Mutational analysis of a minibinder against a Paenibacillus heme-degrading domain protein

The target was a heme-degrading domain-containing protein from Paenibacillus, or possibly one domain of it.

Target sequence: MIMMAATIEEVLQQERDMELDSFSAEDAFTLGMNVLEIAGKQSRGLVVSVRRNGKLLFYKAGTNTVIDQDDCIRQKTNVVNLHSHSSLYLFLKYDGDEQAYCQVNGVSSGDYALNGGCFPIKLRNAGMIGTVAVCGLTSEEEHMLCLNAISLLKRQQYKGEASSAK

Starting binder, 73 residues: KATKAELIEQAERVGKTTQELAARIKSILEELKNTSDEEELEDLKLDLKIAVVQFEYSSNYYARLLKQVKEAN

Folding the sequences together gives this model.
């Protein structure tokens, strides 16, 4: 996987480009499976969570994972839910300063973390509907994993539409 | 709001990444020709799938940036 350097502007563009036309429960399952497929052997140390409207629709903890990773996912998901932007965007915006972030936003450091690895799922006409979150790799690897998994879902949705259309 | 100069810089960065991804795909295809081990073949197919996904995104983004540059004053 090529690791691309990301500016705030590039991450915002990624978020716009990954907007979906639809996001069903079956799509949430596919998205979770896409994360695992792309991670390959690294999925053994990975926790993956997909939520839609707050409901957990996909969860997988690899064999080498620990309970702290569930908190990592929860904390990053809280950041994304509050701001409707990826956790990497918020990390870059605050230059990784979690203390400043929590003070400015009036939130507890125990419930919010600045680190890549949670990405908003947005619908073109309905805004944010859910999240995909991972924990077990580096900040940038986790962000790119989410991005690539959503991008693959978009291709899968397009192929399904193309098969139906004449 | 991005200036024309900023859009050109972004386009150059994304264009370079797109070229690197194209080279990566070619390299994986060459390795696939020379690989007979089943586990290595599966790893290469996954690498190819990821590289193609990244290339599609990067090339589409590059094309949009070039359009924005053309339209900027």

The site on the target was mostly helical, with a loop at the N terminus. It combined nonpolar residues (Met1, Ile2, Met4, Met18, Ile38, Leu152) with acidic ones (Glu10, Asp17, Glu37) and basic ones (Lys41, Arg155). The binder's first helix lay along the N-terminal region, and its second helix supplied most of the contacts. All structures and binding effects were computed, not measured, and may be mistaken. Each mutant was made from, and compared with, the best design to that point, called the current lead.

1. Change: p.Thr17Val. Predicted effect on the binder's hold on the target: looser. Thr17, in the first helix, had rested against target Met4, whereas the mutant could not be placed reliably on the target. Valine is similar in size but has no hydroxyl, so that group may have mattered, although the contacts did not show how.

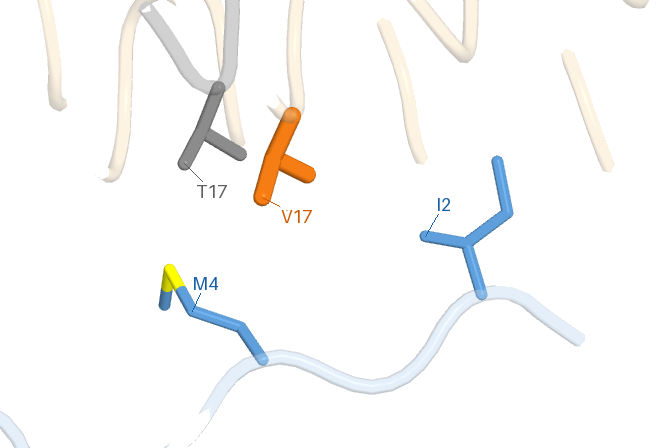
The p.Thr17Val mutation near target Ile2 and Met4, with the old side chain in gray, the new one in orange and target residues in blue. Each close-up shows one of several predicted models, with close polar atoms joined by dashes; a bond that most other predictions lack is treated as absent in the text.

2. Once p.Gln10Lys and p.Gln54Phe were introduced, the binder was predicted to bind more loosely. Gln10, in the first helix, had only grazed target Glu9 and Glu10. Gln54, in the second, had hydrogen-bonded to the backbone of target Ile2 and lain against Asn148. The mutant's position was uncertain. A phenyl ring cannot make that hydrogen bond, a plausible cost, but the mutations were not tested separately.

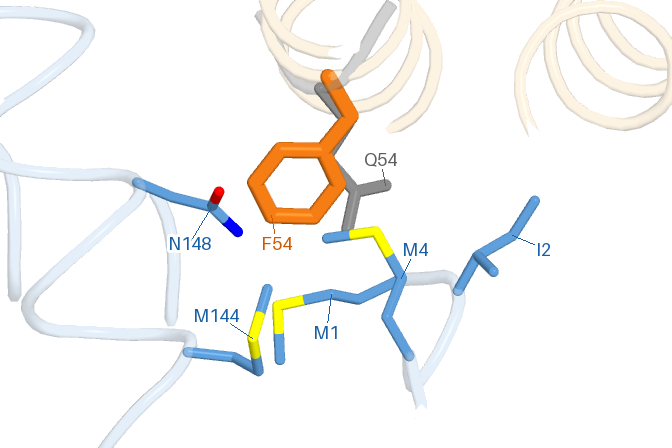
The p.Gln54Phe mutation, overlaid on the earlier design's pose, with target Met1, Ile2, Met4, Met144 and Asn148.

3. Predicted binding, given p.Leu46Tyr and p.Arg64Gln, dropped. In the second helix, Leu46 had leaned on target Glu37, and Arg64 had formed a salt bridge with target Asp17. No dependable binding arrangement emerged for the mutant. The bulkier tyrosine may have fitted poorly, the neutral glutamine may have cost a useful ion pair, or both.

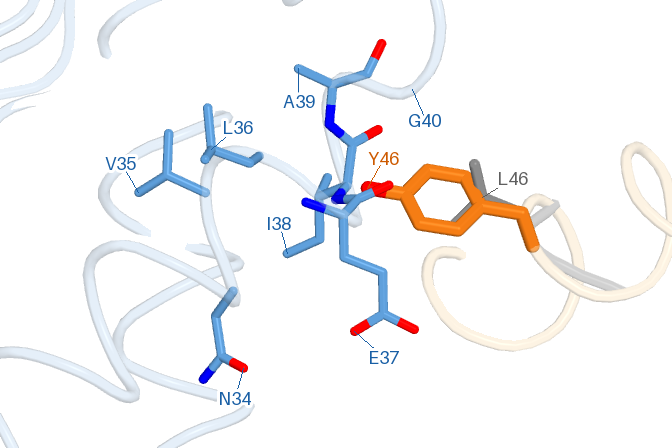
The p.Leu46Tyr mutation, superimposed on the earlier design's pose, beside target residues Asn34 to Gly40.

4. The complex between the target and the p.Arg64Lys mutant was predicted to be about as tight as that of the current lead. Lysine kept the salt bridge to target Asp17, and binder Tyr61 gained contact with target Glu10. This suggested that either basic side chain could serve at position 64. The mutation was not carried forward.

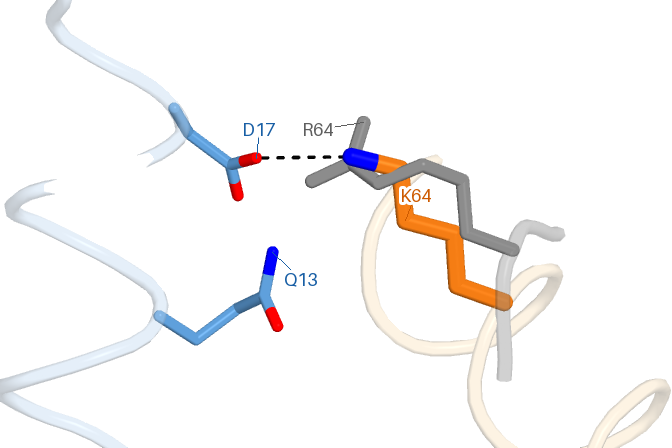
The p.Arg64Lys mutation with target Gln13 and Asp17.

5. Engineered into the current lead, p.Leu46Tyr and p.Tyr61Arg loosened predicted binding. Leu46 had contacted target Glu37, and Tyr61, in the second helix, had lain against target Gln13. The mutant's placement was again unreliable. Both mutants carrying Tyr46 had now fared worse, which cast suspicion on a large ring there without isolating its effect.

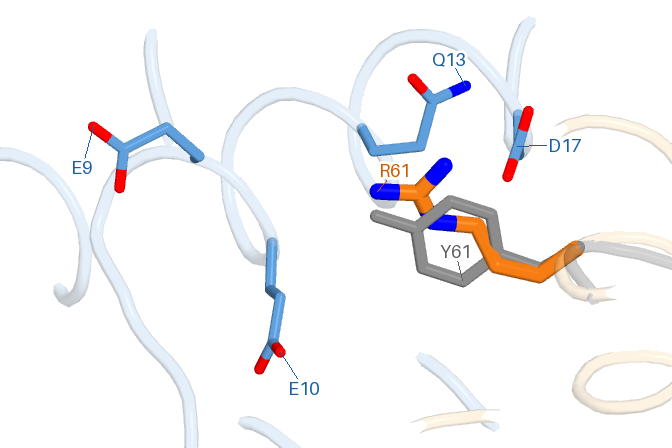
The p.Tyr61Arg mutation, overlaid on the earlier design's pose, with target Glu9, Glu10, Gln13 and Asp17.

6. With p.Glu56Asp, binding rose in the prediction. Both the old and the new side chain, in the second helix, formed a salt bridge with target Arg155, so the contacts alone did not explain the gain. Aspartate is shorter and less flexible, and may have held the same charge in place at a lower cost in mobility. This mutant became the current lead.

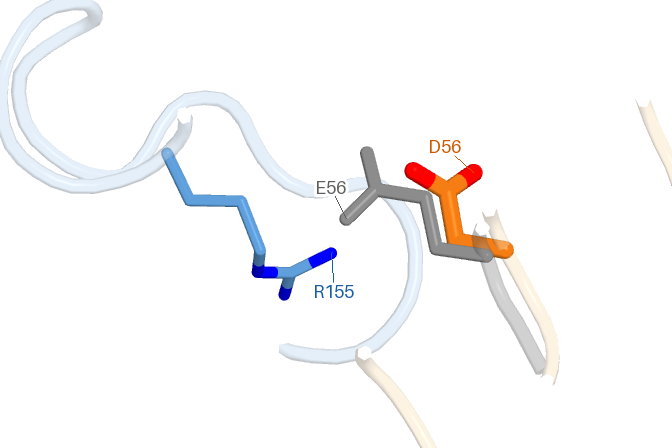
The p.Glu56Asp mutation with target Arg155.

7. Change: p.Ile50Leu. Expected effect on the binder's grip: looser. Ile50, in the second helix, had sat against target Ile38, and leucine kept that contact while also reaching Met1 and Asn148. The broader contact therefore brought no benefit. Leucine branches farther from the backbone than isoleucine, and that shape may have suited the space less well.

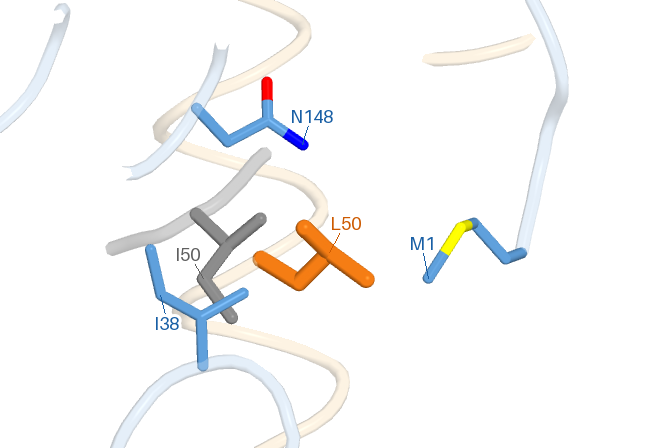
The p.Ile50Leu mutation among target Met1, Ile38 and Asn148.

8. Once p.Arg13Tyr and p.Leu21Tyr were made, the binder was predicted to bind far more loosely. In the first helix, Arg13 had been paired with target Glu10, and Leu21 had made nonpolar contact with target Ile2. The mutant could not be positioned with confidence. Loss of the charge and crowding of the target's N-terminal loop were both possible causes.

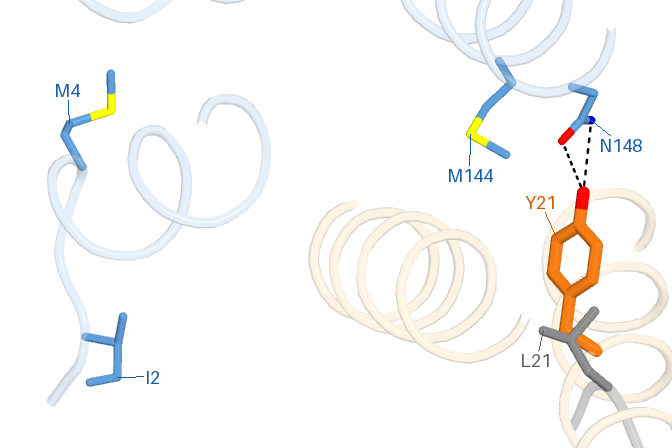
The p.Leu21Tyr mutation with target Ile2, Met4, Met144 and Asn148.

9. Computed binding, given p.Ile50Val and p.Tyr61Phe, dropped sharply. Ile50 had contacted target Ile38, and Tyr61 had contacted target Glu10 and Gln13. How the mutant sat on the target was unclear. One mutation trimmed a nonpolar side chain and the other removed a hydroxyl beside polar target residues, but their effects could not be separated.

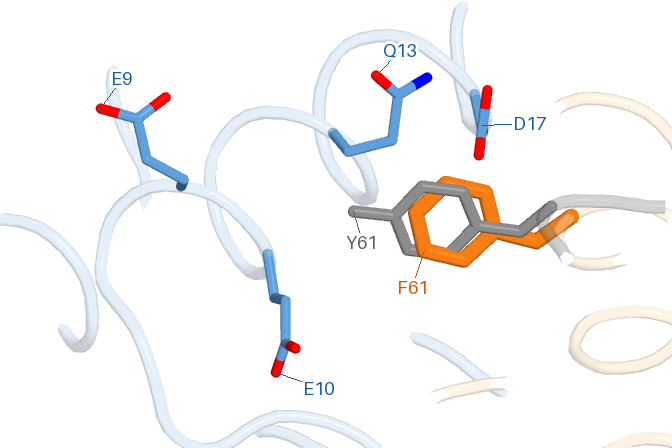
The p.Tyr61Phe mutation with target Glu9, Glu10, Gln13 and Asp17.

10. The complex with the mutant carrying p.Ile50Val and p.Val53Ile was predicted to be far tighter than that of the current lead. Val50 retained target Ile38 and added Met1. One helical turn away, Val53 had contacted target Ser151 and Arg155, whereas Ile53 lay against Asn148 and Leu152. Binder Asp43 also gained a salt bridge with target Lys41. Shifting bulk from position 50 to 53 may have improved the nonpolar fit. Since Val50 had also been present in mutant 9, its value apparently depended on the accompanying change. Both mutations were carried forward in the new lead.

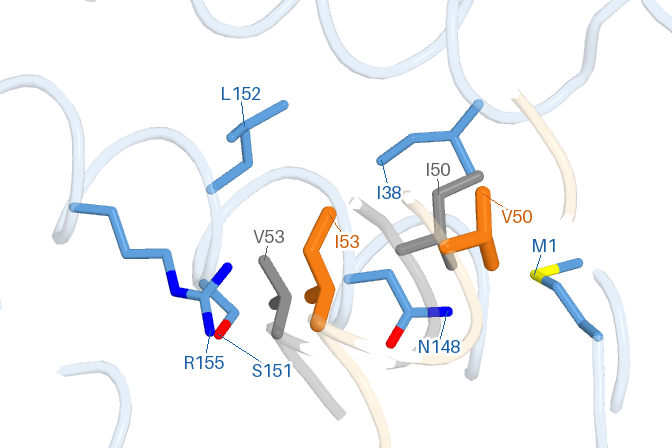
The p.Ile50Val and p.Val53Ile mutations with target Met1, Ile38, Asn148, Ser151, Leu152 and Arg155.

11. Engineered into the current lead, p.Val14Glu and p.Lys49Arg roughly preserved predicted binding. Val14, in the first helix, had only brushed target Glu10, and glutamate placed a like charge near it. In the second helix, Arg49 kept the salt bridge to target Glu37 but lacked the packing that Lys49 had made with Glu37 and Leu152. Contacts of binder Leu46 with Glu37 and binder Gln54 with target Asn148 also disappeared. The contacts did not explain why these changes were tolerated, and neither mutation was kept.

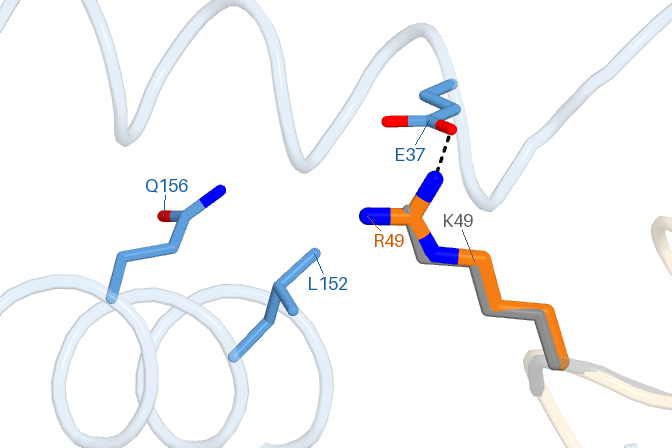
The p.Lys49Arg mutation with target Glu37, Leu152 and Gln156.

12. With p.Arg13Glu, binding fell steeply in the prediction. The salt bridge to target Glu10 gave way to two acidic groups in close proximity, and binder Gln54 lost contact with target Asn148. Because that contact had also been absent in mutant 11 without evident harm, replacing attraction with repulsion was the likelier cause.

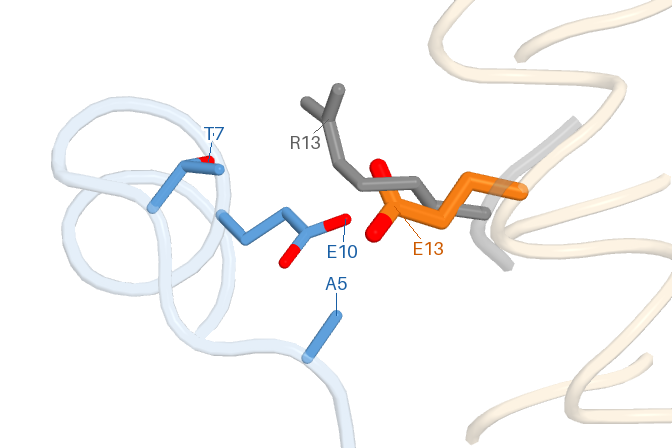
The p.Arg13Glu mutation with target Ala5, Thr7 and Glu10.

13. Change: p.Glu20Ile with p.Tyr57Asn. Predicted effect on the binder's hold: far looser. Tyr57, in the second helix, had lain across target Gln14, Asp17 and Met18 and hydrogen-bonded to Asp17. The mutant bound in a different orientation, with Asn57 only skimming target Leu137. Glu20, in the first helix, had made marginal contact with target Ile2, and Ile20 made no lasting contact. Loss of the tyrosine, which offered both a broad ring and a hydroxyl, was the more probable cause, though it was not isolated.

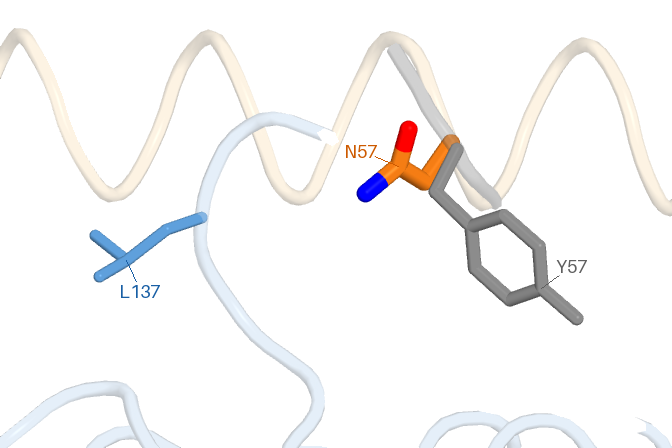
The p.Tyr57Asn mutation, with the previous binder overlaid on the new pose, near target Leu137.

14. Once p.Val52Ile and p.Asp56Pro were introduced, the binder was expected to bind much more loosely. Val52, in the second helix, had lightly touched target Arg155, while Asp56 had both rested against it and formed a salt bridge. No trustworthy pose was obtained. Proline removes the charge and interrupts a helix's backbone hydrogen bonding, making it the stronger suspect of the pair.

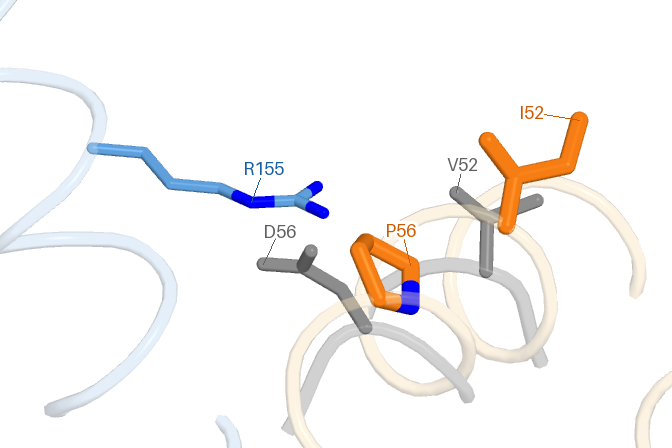
The p.Val52Ile and p.Asp56Pro mutations, superimposed on the earlier design's pose, with target Arg155.

15. Predicted binding, given p.Arg13Lys and p.Arg64Leu, dropped. Lys13 maintained the salt bridge to target Glu10, but Leu64 lost the one to target Asp17 and only grazed Gln13. Binder Ile53 gained contact with target Ile38, and binder Gln54 lost Asn148. Together with the tolerance of lysine in mutant 4, this suggested that the positive charge at position 64 was useful.

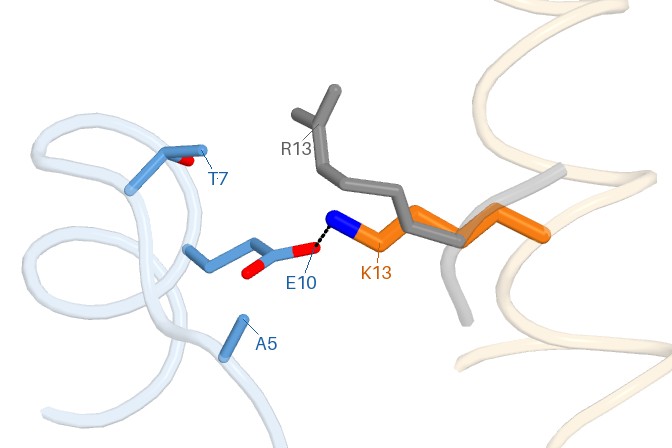
The p.Arg13Lys mutation with target Ala5, Thr7 and Glu10.

16. The complex with the mutant carrying p.Lys49Trp and p.Arg64Thr was computed to be less tight than that of the current lead. Trp49 covered target Glu37, Ile38 and Leu152 but could not form lysine's salt bridge with Glu37. Thr64 lost the bridge to target Asp17 and had no stable partner. Binder Ile53 again reached Ile38, while binder Leu46 and Gln54 lost Glu37 and Asn148, respectively. The added nonpolar contact apparently did not compensate for the lost ion pairs.

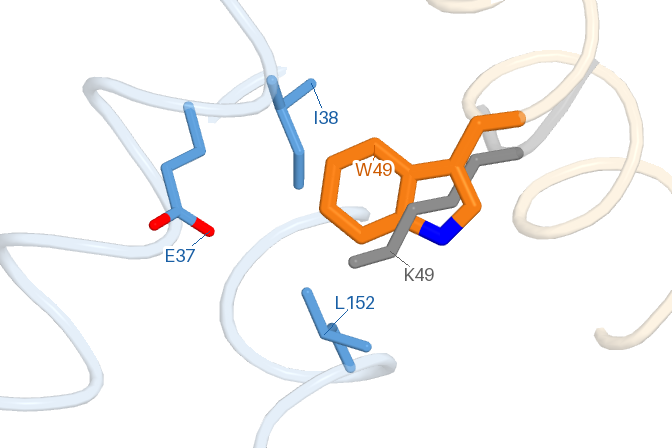
The p.Lys49Trp mutation with target Glu37, Ile38 and Leu152.

17. Engineered into the current lead, p.Arg13Lys and p.Tyr61Arg tightened predicted binding. Lys13 made no persistent target contact, but Arg61 took over the salt bridge to target Glu10 while keeping tyrosine's contact with Gln13. Binder Ile53 gained target Ile38, while binder Lys49 lost Leu152 and binder Gln54 lost Asn148. Glu10 may have been better served from the second helix. Each mutation had earlier appeared in a poorer mutant with another partner (mutants 5 and 15), so the gain could be assigned only to the pair. This mutant became the current lead.

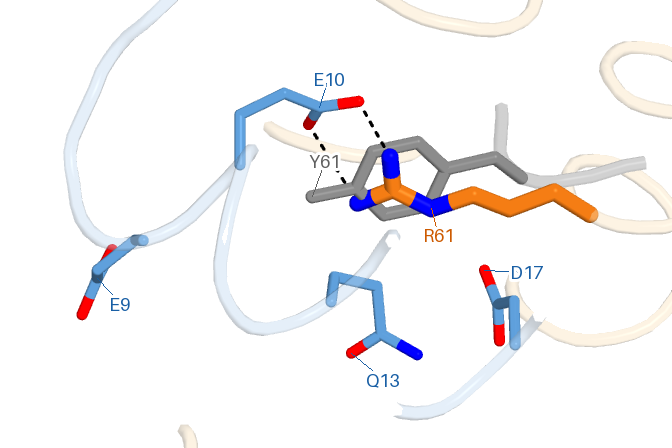
The p.Tyr61Arg mutation with target Glu9, Glu10, Gln13 and Asp17.

18. With p.Glu31Gln, binding held about steady in the prediction. Neither side chain at this first-helix position made sustained contact with the target, which probably explained why removing the charge mattered little. The mutation was not kept.

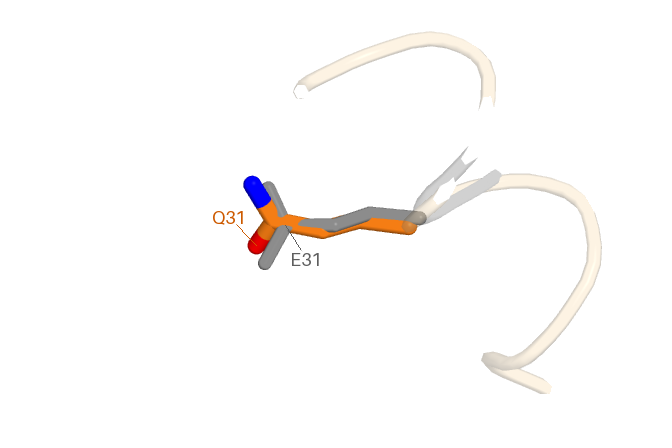
The p.Glu31Gln mutation, with no target residue close enough to be shown.

The best design overall was mutant 17, which carried p.Arg13Lys, p.Ile50Val, p.Val53Ile, p.Glu56Asp and p.Tyr61Arg. It was predicted to bind far more tightly than the starting binder, and its interface was modelled with confidence.

Final binder sequence: KATKAELIEQAEKVGKTTQELAARIKSILEELKNTSDEEELEDLKLDLKVAVIQFDYSSNRYARLLKQVKEAN

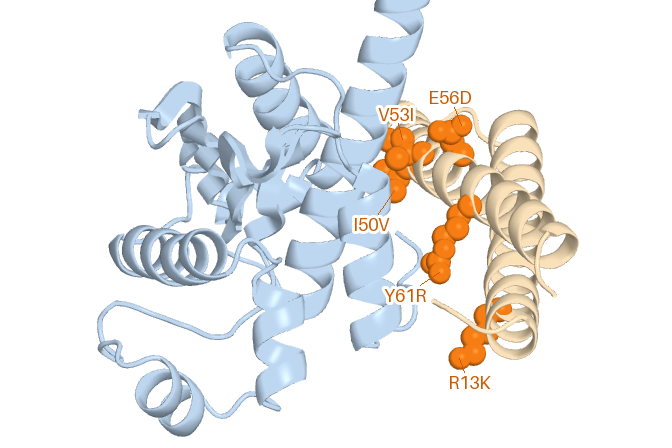
The whole final complex, with the target in pale blue, the binder in pale orange and the side chains that differ from the start as orange spheres.

The predictions favored a closely fitted nonpolar center on the binder's second helix, with Val50 and Ile53 together against target Met1, Ile38, Asn148 and Leu152. Beside it, the favored design kept Tyr57 across target Gln14, Asp17 and Met18, Gln54 hydrogen-bonded to the backbone of target Ile2, and Leu21 and Arg24 against Ile2. Around this center, the predictions favored complementary charges. Basic binder residues faced the target's acids: arginine at 61 for Glu10 (with lysine at 13), arginine or lysine at 64 for Asp17, and lysine or possibly arginine at 49 for Glu37. Acidic binder residues faced its bases, with aspartate preferred to glutamate at 56 for Arg155, and Glu39 and Asp43 paired with Lys41.

Single mutations argued against glutamate at binder position 13, valine at 17 and leucine at 50. With less certainty, because they were tested only in pairs, the predictions also disfavored uncharged residues at 64, large rings at 21, 46, 49 and 54, proline at 56, phenylalanine at 61 and a small side chain at 57.